# Antibody Fv variants against a Negativicoccus succinicivorans RNA-binding protein

Target, an RNA-binding protein from Negativicoccus succinicivorans: MLTNQQKKFLQKLAMNIDPVVQIGKNGLEDTVIESARKAIAKRELIKVKIHQNSPAEKEETMNVLASALHAEKVQQIGGTGVFFRAKEKDSKIELPES

Starting Fv: VH: QITLKESGPTLVKPTQTLTLTCTFSGFSLTNSNIEVSWIRQPPGKALEWLASIHPYIGNSNNPSLKSRLTVTKDTSKNQVVLTMTNMDPVDTATYYCARSNFVNGLGWTFDIWGQGTLVTVSS VL: DIQMTQSPSSLSTSVGDRVTITCRASQDIYDFFAWYQQKPGKAPKLLIYAVSNLQSGVASRFSGSGSGTDFTFTISSLQPEDVATYFCQQDFSRPLTFGQGTKLEIK

Co-folded model of the target and the binder:
Amino acid sequence: MLTNQQKKFLQKLAMNIDPVVQIGKNGLEDTVIESARKAIAKRELIKVKIHQNSPAEKEETMNVLASALHAEKVQQIGGTGVFFRAKEKDSKIELPES
Amino acid sequence: QITLKESGPTLVKPTQTLTLTCTFSGFSLTNSNIEVSWIRQPPGKALEWLASIHPYIGNSNNPSLKSRLTVTKDTSKNQVVLTMTNMDPVDTATYYCARSNFVNGLGWTFDIWGQGTLVTVSS
Amino acid sequence: DIQMTQSPSSLSTSVGDRVTITCRASQDIYDFFAWYQQKPGKAPKLLIYAVSNLQSGVASRFSGSGSGTDFTFTISSLQPEDVATYFCQQDFSRPLTFGQGTKLEIK
């Protein structure tokens, strides 16, 4: 579990990253989940965007995605979610101490 | 207490359609963190994932079984139903239903299993 | 489909011994990987998810490590109740696939 200080740190890092995964009208298909899994395993911190024609289930979709990635949802603003999962080795993101 | 239990015929003939019901308690398939799956195990062989059903994402079927599989749900009865057409002796296996819980990062792993039901396909 | 290859296929050791079982994936599955225990006539039991995380209620003598394509399961000190078949699973990509299993016995 990330502390609030660690979440705020990650939110600041995420300000300058582009979405690497897009979720369209068909929602969380297996291929979308697989693409997100590859991305977060490499990058530790990723941004995901749901297009505006995804209905009011944006929060639910992002929560399901977080679990499917073995990741923590660090932020969600509208259709944009930020997810973090630290690498076990060779992590490039050093979290502040609690 | 969380439980799942498989029910249906234990003996079917080749070409017949198998219908198995998974009845569960202690959780609801209206919870978007929960997915129920069917997995089979031929005697002495590896587990094979067949299909999954999620309240939001919907169904996912193993493509190796082509369109033989149908999975449906009845949320009010806490049931998931597997239908498998054109049964063959190679489909003889123990059939399990199992739960995935996305809470705490479990992903597509299976934290609770039914006891399983052996289905024998024989003339 | 992603093939999961376990070794050894069977293993016979003594109570108190360290047990090591390996699993290899046919492609990079990162850390989307789990271990199960299955006793005769019973359903599998999840022991370890995401490579190294112990499921609730699982004894601390069980551990997992690895990443990418090569994964290891360890029992630090074998107990009589650990006699079972152990299976690996990738949960990276559907269809979800399992190893063929390692049958663990006590001499």

The site spans two helical stretches of the target, Asp30 to Ala41 and Glu60 to Leu69, plus loop residues Asn26 to Glu29, His70 and Arg85. Numbering is sequential along each chain and follows no antibody scheme.

Every complex here is a computed model, and every binding outcome a prediction. Each round makes one swap in the template, the best design so far, and only a predicted gain is carried forward.

## Round 1

Heavy-chain Trp108, which rests against target Asp30, Ile33 and Arg37, goes to Phe. Predicted binding is about the same. Phe keeps Ile33 and Arg37 and trades Asp30 for Ala68, while some contacts elsewhere lapse. A smaller aromatic ring seems sufficient.

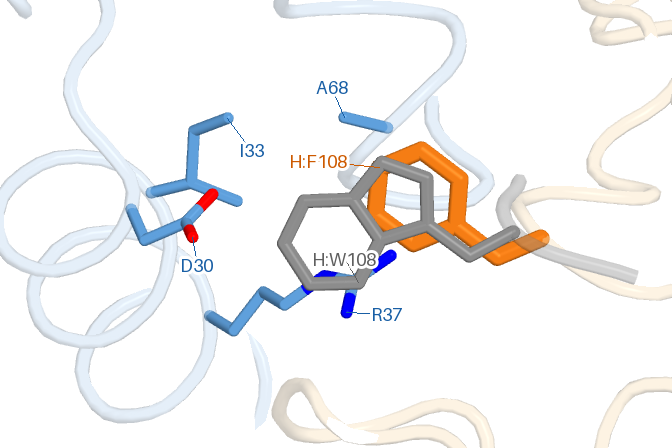
Heavy-chain Trp108 (gray) to Phe (orange), with target Asp30, Ile33, Arg37 and Ala68 in blue. Only one of the repeated predictions is pictured each time, with dashes for its possible hydrogen bonds; a bond that most other predictions lack is treated as absent in the text.

## Round 2

Heavy-chain Ser60 to Asp replaces a hydrogen-bond partner of target Asp30. The result is a large predicted loss. The Fv cannot be placed reliably, plausibly because two carboxylates would now face and repel each other.

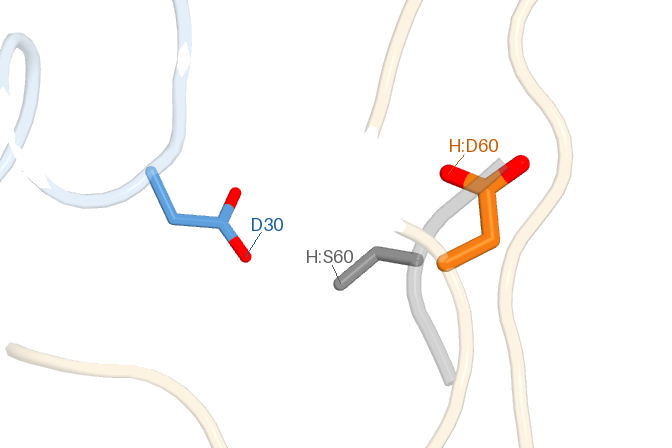
Heavy-chain Ser60 to Asp, beside target Asp30.

## Round 3

Heavy-chain Gly105, whose backbone hydrogen-bonds to target His70, changes to Arg. The prediction hardly moves. Arg keeps that bond and lays its side chain against His70, a contact that apparently adds little.

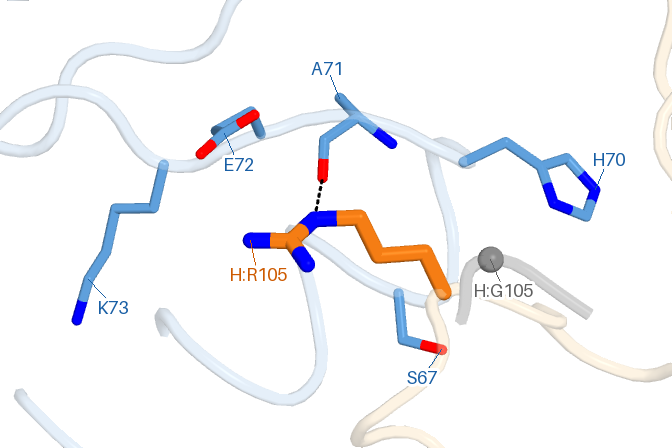
Heavy-chain Gly105 to Arg, with target Ser67 and His70 to Lys73.

## Round 4

Heavy-chain Ser32 to Leu alters a residue that touches and hydrogen-bonds to target Glu60. A large predicted loss follows, leaving no dependable binding geometry. Leu has no hydroxyl for that bond and probably crowds the carboxylate with nonpolar bulk.

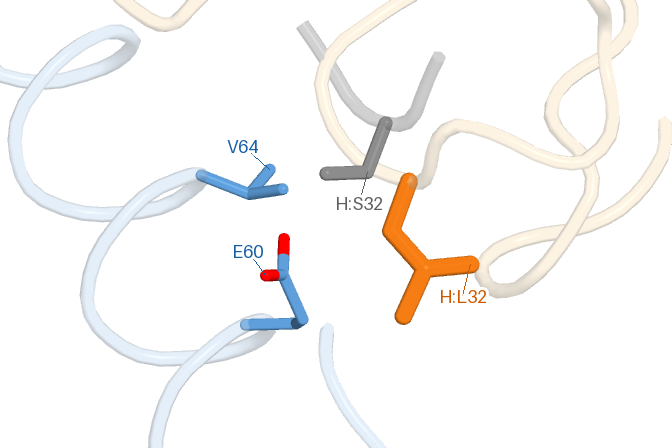
Heavy-chain Ser32 to Leu, with target Glu60 and Val64.

## Round 5

Light-chain Ser93, hydrogen-bonded to target Glu34, goes to Thr. The variant is predicted to match the template. Thr keeps the bond and adds packing against Glu34, suggesting that either small hydroxyl side chain serves.

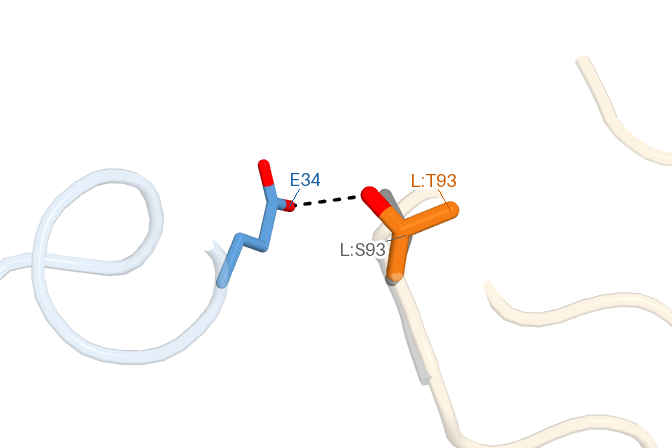
Light-chain Ser93 to Thr, beside target Glu34.

## Round 6

Light-chain Phe32 to Asp replaces a ring lying against target Arg37, Leu69, His70 and Arg85. The predicted loss is large, and the modelled complex is uncertain. Despite the nearby arginines, a short acid likely cannot replace the ring's broad packing.

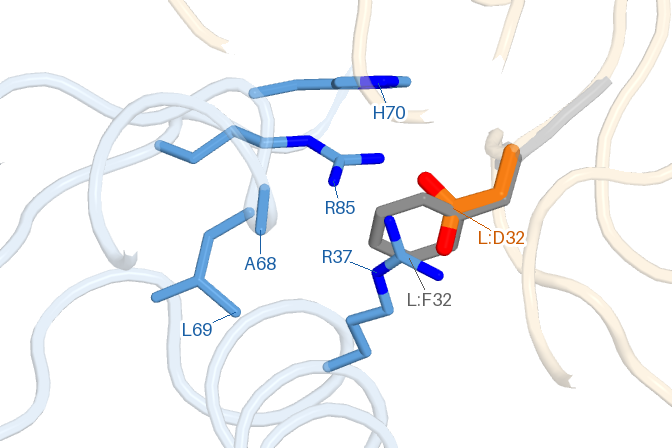
Light-chain Phe32 to Asp, with target Arg37, Leu69, His70 and Arg85.

## Round 7

Heavy-chain Tyr56, which touches and hydrogen-bonds to target Thr61, changes to His. Predicted binding holds level. His bonds to target Glu60 instead, so one polar contact may compensate for the other.

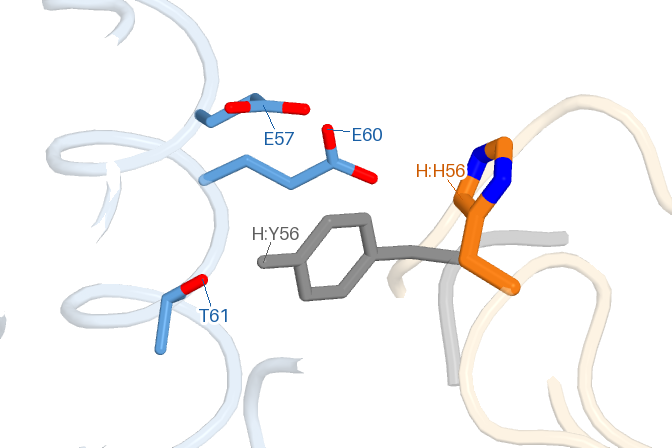
Heavy-chain Tyr56 to His, with target Glu57, Glu60 and Thr61.

## Round 8

The swap is light-chain Phe92 to Asp. Phe leans on target Arg37 and Lys38, and its backbone hydrogen-bonds to Arg37. This brings a large predicted loss, with no trustworthy placement of the Fv. The ring probably covers the hydrocarbon stems of these basic residues, which Asp cannot do.

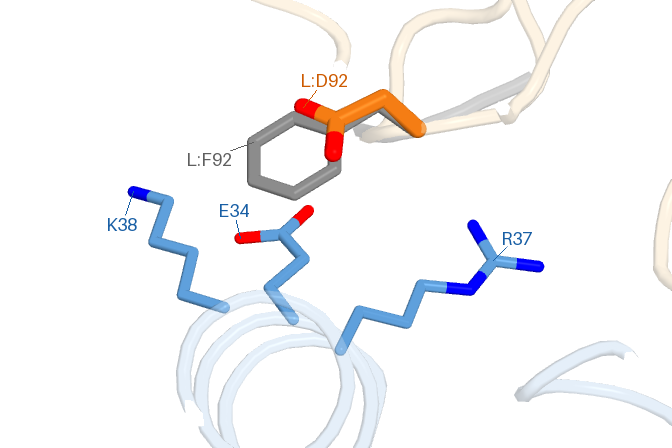
Light-chain Phe92 to Asp, with target Glu34, Arg37 and Lys38.

## Round 9

Heavy-chain Gly58 to Val adds a side chain where there is no consistent target contact. It yields a predicted gain, and Val58 joins the template.

Val nestles against target Leu28 and Glu29 and forms a backbone-to-backbone hydrogen bond with Leu28. Its branch at the beta carbon favors an extended backbone, which may help it pair with this loop. Nearby, heavy-chain Ile57 reaches target Val64 and heavy-chain Tyr56 shifts from target Thr61 to Glu60, while heavy-chain Phe102 loses its backbone bond to target Ser67.

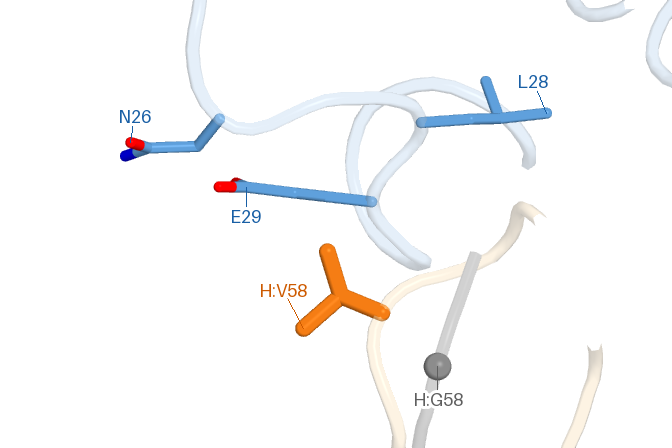
Heavy-chain Gly58 to Val, with target Asn26, Leu28 and Glu29.

## Round 10

Light-chain Asp31, salt-bridged to target Arg85, goes to Asn. Neither gain nor loss is predicted. Asn hydrogen-bonds to target Glu88 instead, so the salt bridge appears replaceable.

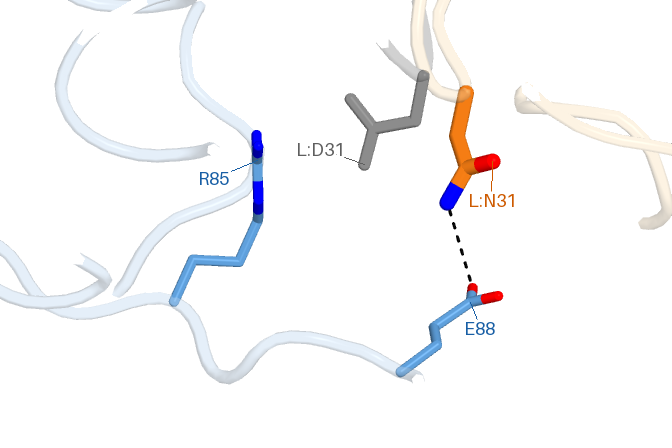
Light-chain Asp31 to Asn, with target Arg85 and Glu88.

## Round 11

Heavy-chain Val58 to Leu lengthens the residue that touches target Leu28 and Glu29 and pairs with the Leu28 backbone. The outcome is a predicted loss. Leu retains only the Glu29 contact, and contacts gained elsewhere do not make up the difference. Since Val outranks both Gly and Leu, its compact, beta-branched shape likely matters more than hydrophobicity alone.

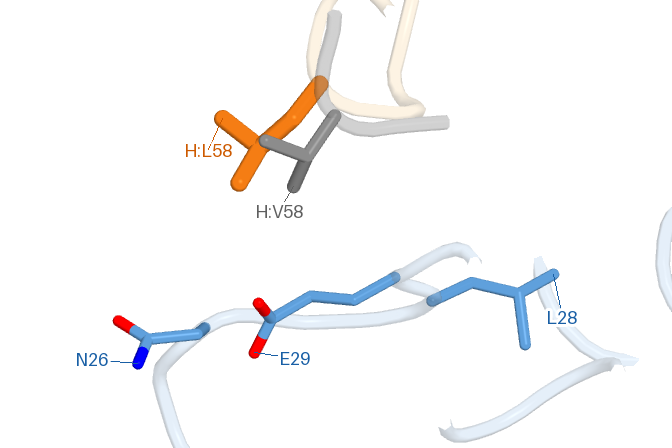
Heavy-chain Val58 to Leu, with target Asn26, Leu28 and Glu29.

## Round 12

Heavy-chain Gly107, which only grazes target Arg37, changes to Ser. The predicted gain is large, and Ser107 enters the template alongside Val58.

Ser hydrogen-bonds to Arg37 and sits against target Ala68, while light-chain Ser93 and Arg94 pick up hydrogen bonds to target Glu34. A small polar side chain seems to suit this gap, engaging both helices at once. Replacing Gly may also steady the binder's loop.

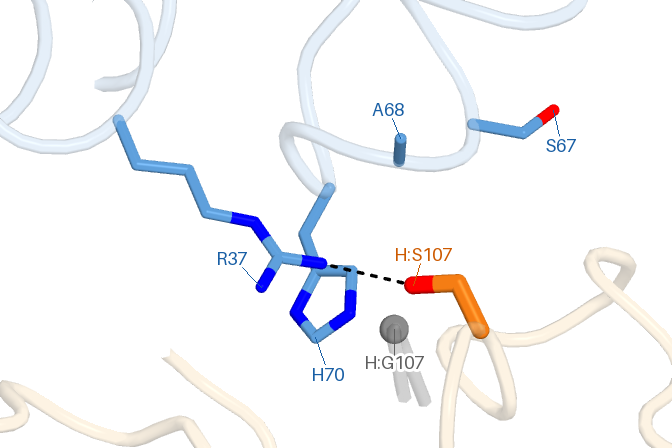
Heavy-chain Gly107 to Ser, with target Arg37, Ser67, Ala68 and His70.

## Round 13

Light-chain Phe92 to Asp recurs on the current template, where Phe still contacts target Arg37 and Lys38. A loss is predicted, milder than in round 8. Asp merely brushes target Glu34, Arg37 and Lys38, and the backbone bond to Arg37 is gone. The heavy chain gains contacts with target Asp30, and its Val58 and Ser107 may help hold the complex together without the ring.

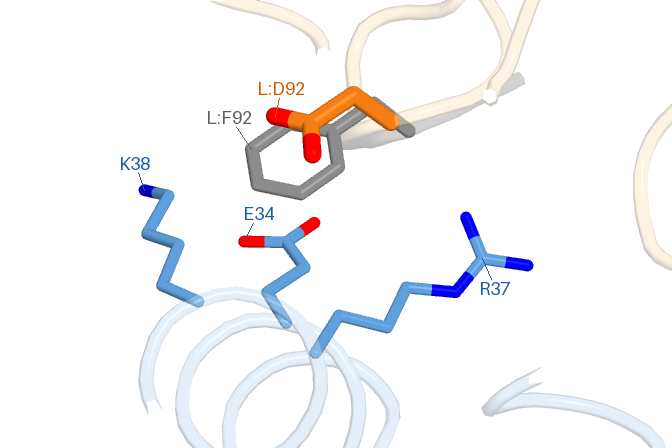
Light-chain Phe92 to Asp, near target Glu34, Arg37 and Lys38.

## Round 14

Heavy-chain Trp108 to Tyr changes the ring covering target Asp30, Ile33 and Arg37. The prediction is essentially unchanged. Tyr keeps only Arg37 of these. Taken with Phe in round 1, this suggests that the full indole is dispensable.

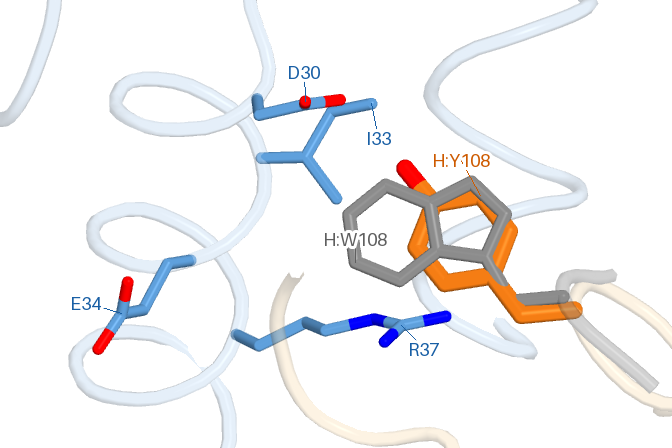
Heavy-chain Trp108 to Tyr, with target Asp30, Ile33, Glu34 and Arg37.

## Round 15

Light-chain Asp91, which hydrogen-bonds to target Arg37 through its backbone, goes to Ala. A predicted gain makes Ala91 part of the template.

The backbone bond persists and light-chain Phe92 regains contact with target Glu34, but backbone bonds from heavy-chain Gly105 and light-chain Arg94 to the target disappear. These contacts do not clearly explain the gain. One possibility is that Ala avoids the cost of partly burying a charge.

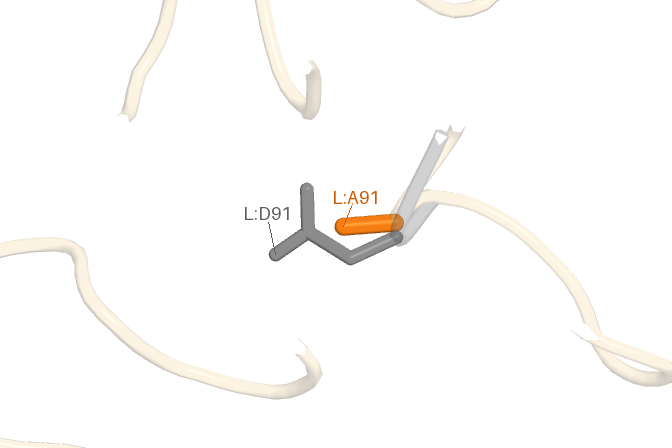
Close-up of light-chain Asp91 to Ala.

## Round 16

Heavy-chain Gly105, now only skimming target His70, changes to Lys. Predicted binding stays level. Lys rests on His70, perhaps with its charged tip left in solvent, where it would contribute little.

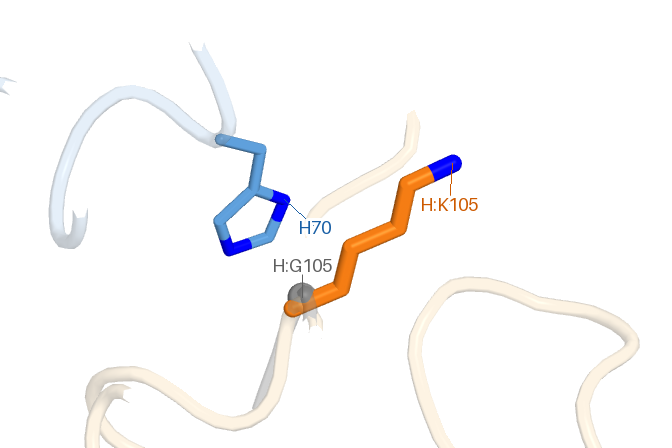
Heavy-chain Gly105 to Lys, beside target His70.

## Round 17

Light-chain Tyr30 to Ile replaces a ring touching target Lys38 and Ala41. No real change is predicted. Ile keeps Ala41 but not Lys38, so a modest nonpolar contact may be enough here.

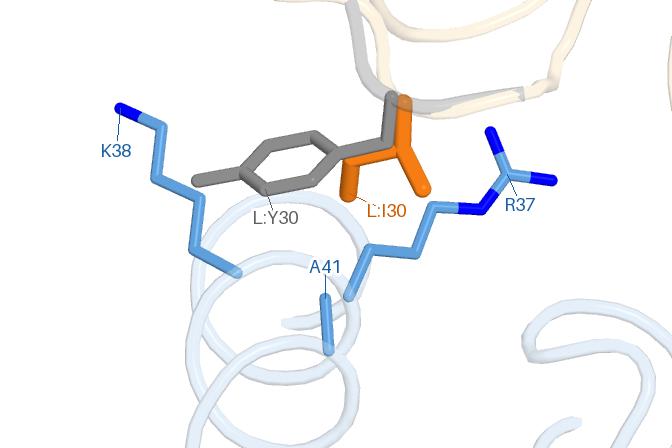
Light-chain Tyr30 to Ile, with target Arg37, Lys38 and Ala41.

## Round 18

Heavy-chain Gly105 to Arg is repeated, this time with Gly scarcely reaching target His70. The predicted effect is neutral. Arg lies against His70, as in round 3, and long basic side chains again appear tolerated without benefit.

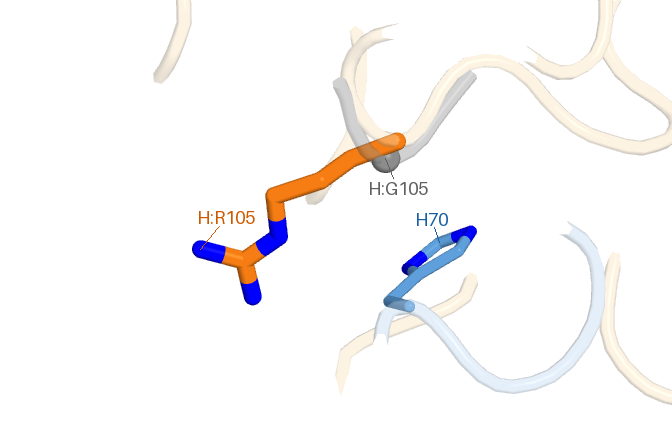
Heavy-chain Gly105 to Arg, beside target His70.

## The best design

The top-ranked Fv: VH: QITLKESGPTLVKPTQTLTLTCTFSGFSLTNSNIEVSWIRQPPGKALEWLASIHPYIVNSNNPSLKSRLTVTKDTSKNQVVLTMTNMDPVDTATYYCARSNFVNGLSWTFDIWGQGTLVTVSS VL: DIQMTQSPSSLSTSVGDRVTITCRASQDIYDFFAWYQQKPGKAPKLLIYAVSNLQSGVASRFSGSGSGTDFTFTISSLQPEDVATYFCQQAFSRPLTFGQGTKLEIK

It carries heavy-chain Gly58 to Val, heavy-chain Gly107 to Ser and light-chain Asp91 to Ala. Together they give a large predicted gain over the start, with a confidently modelled interface.

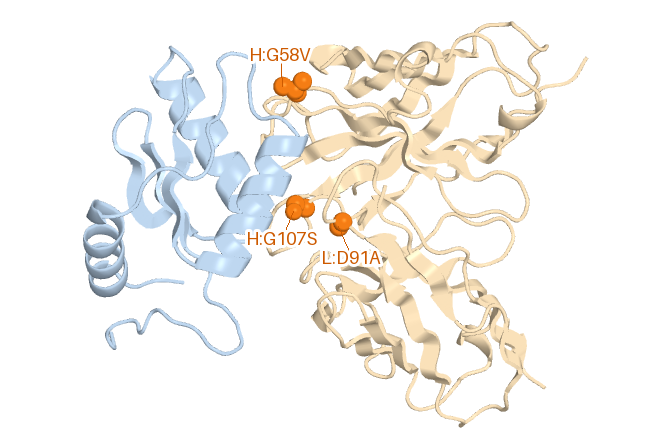
The final complex, with the target pale blue, the Fv pale orange and side chains that differ from the start as orange spheres.

## What this target wants

The predictions favor aromatic packing and hydrogen bonds around target Arg37. Light-chain Phe32 and Phe92 supply the rings. Heavy-chain Ser107 supplies a small polar group, bonding in the final model to target Arg37, His70 and the Ala68 backbone. At light-chain 91, which binds through its backbone, Ala is preferred to Asp.

Elsewhere, the models favor heavy-chain Val58 against the target's Leu28 loop, and small hydroxyl side chains at heavy-chain 32 and 60, facing target Glu60 and Asp30. There is latitude for other aromatics at heavy-chain 56 and 108, basic residues at heavy-chain 105, and Ile30, Asn31 or Thr93 in the light chain.

The predictions argue against Leu at heavy-chain 32 or 58, Asp at heavy-chain 60, and Asp in place of light-chain Phe32 or Phe92, even though the neighboring target residues are positively charged.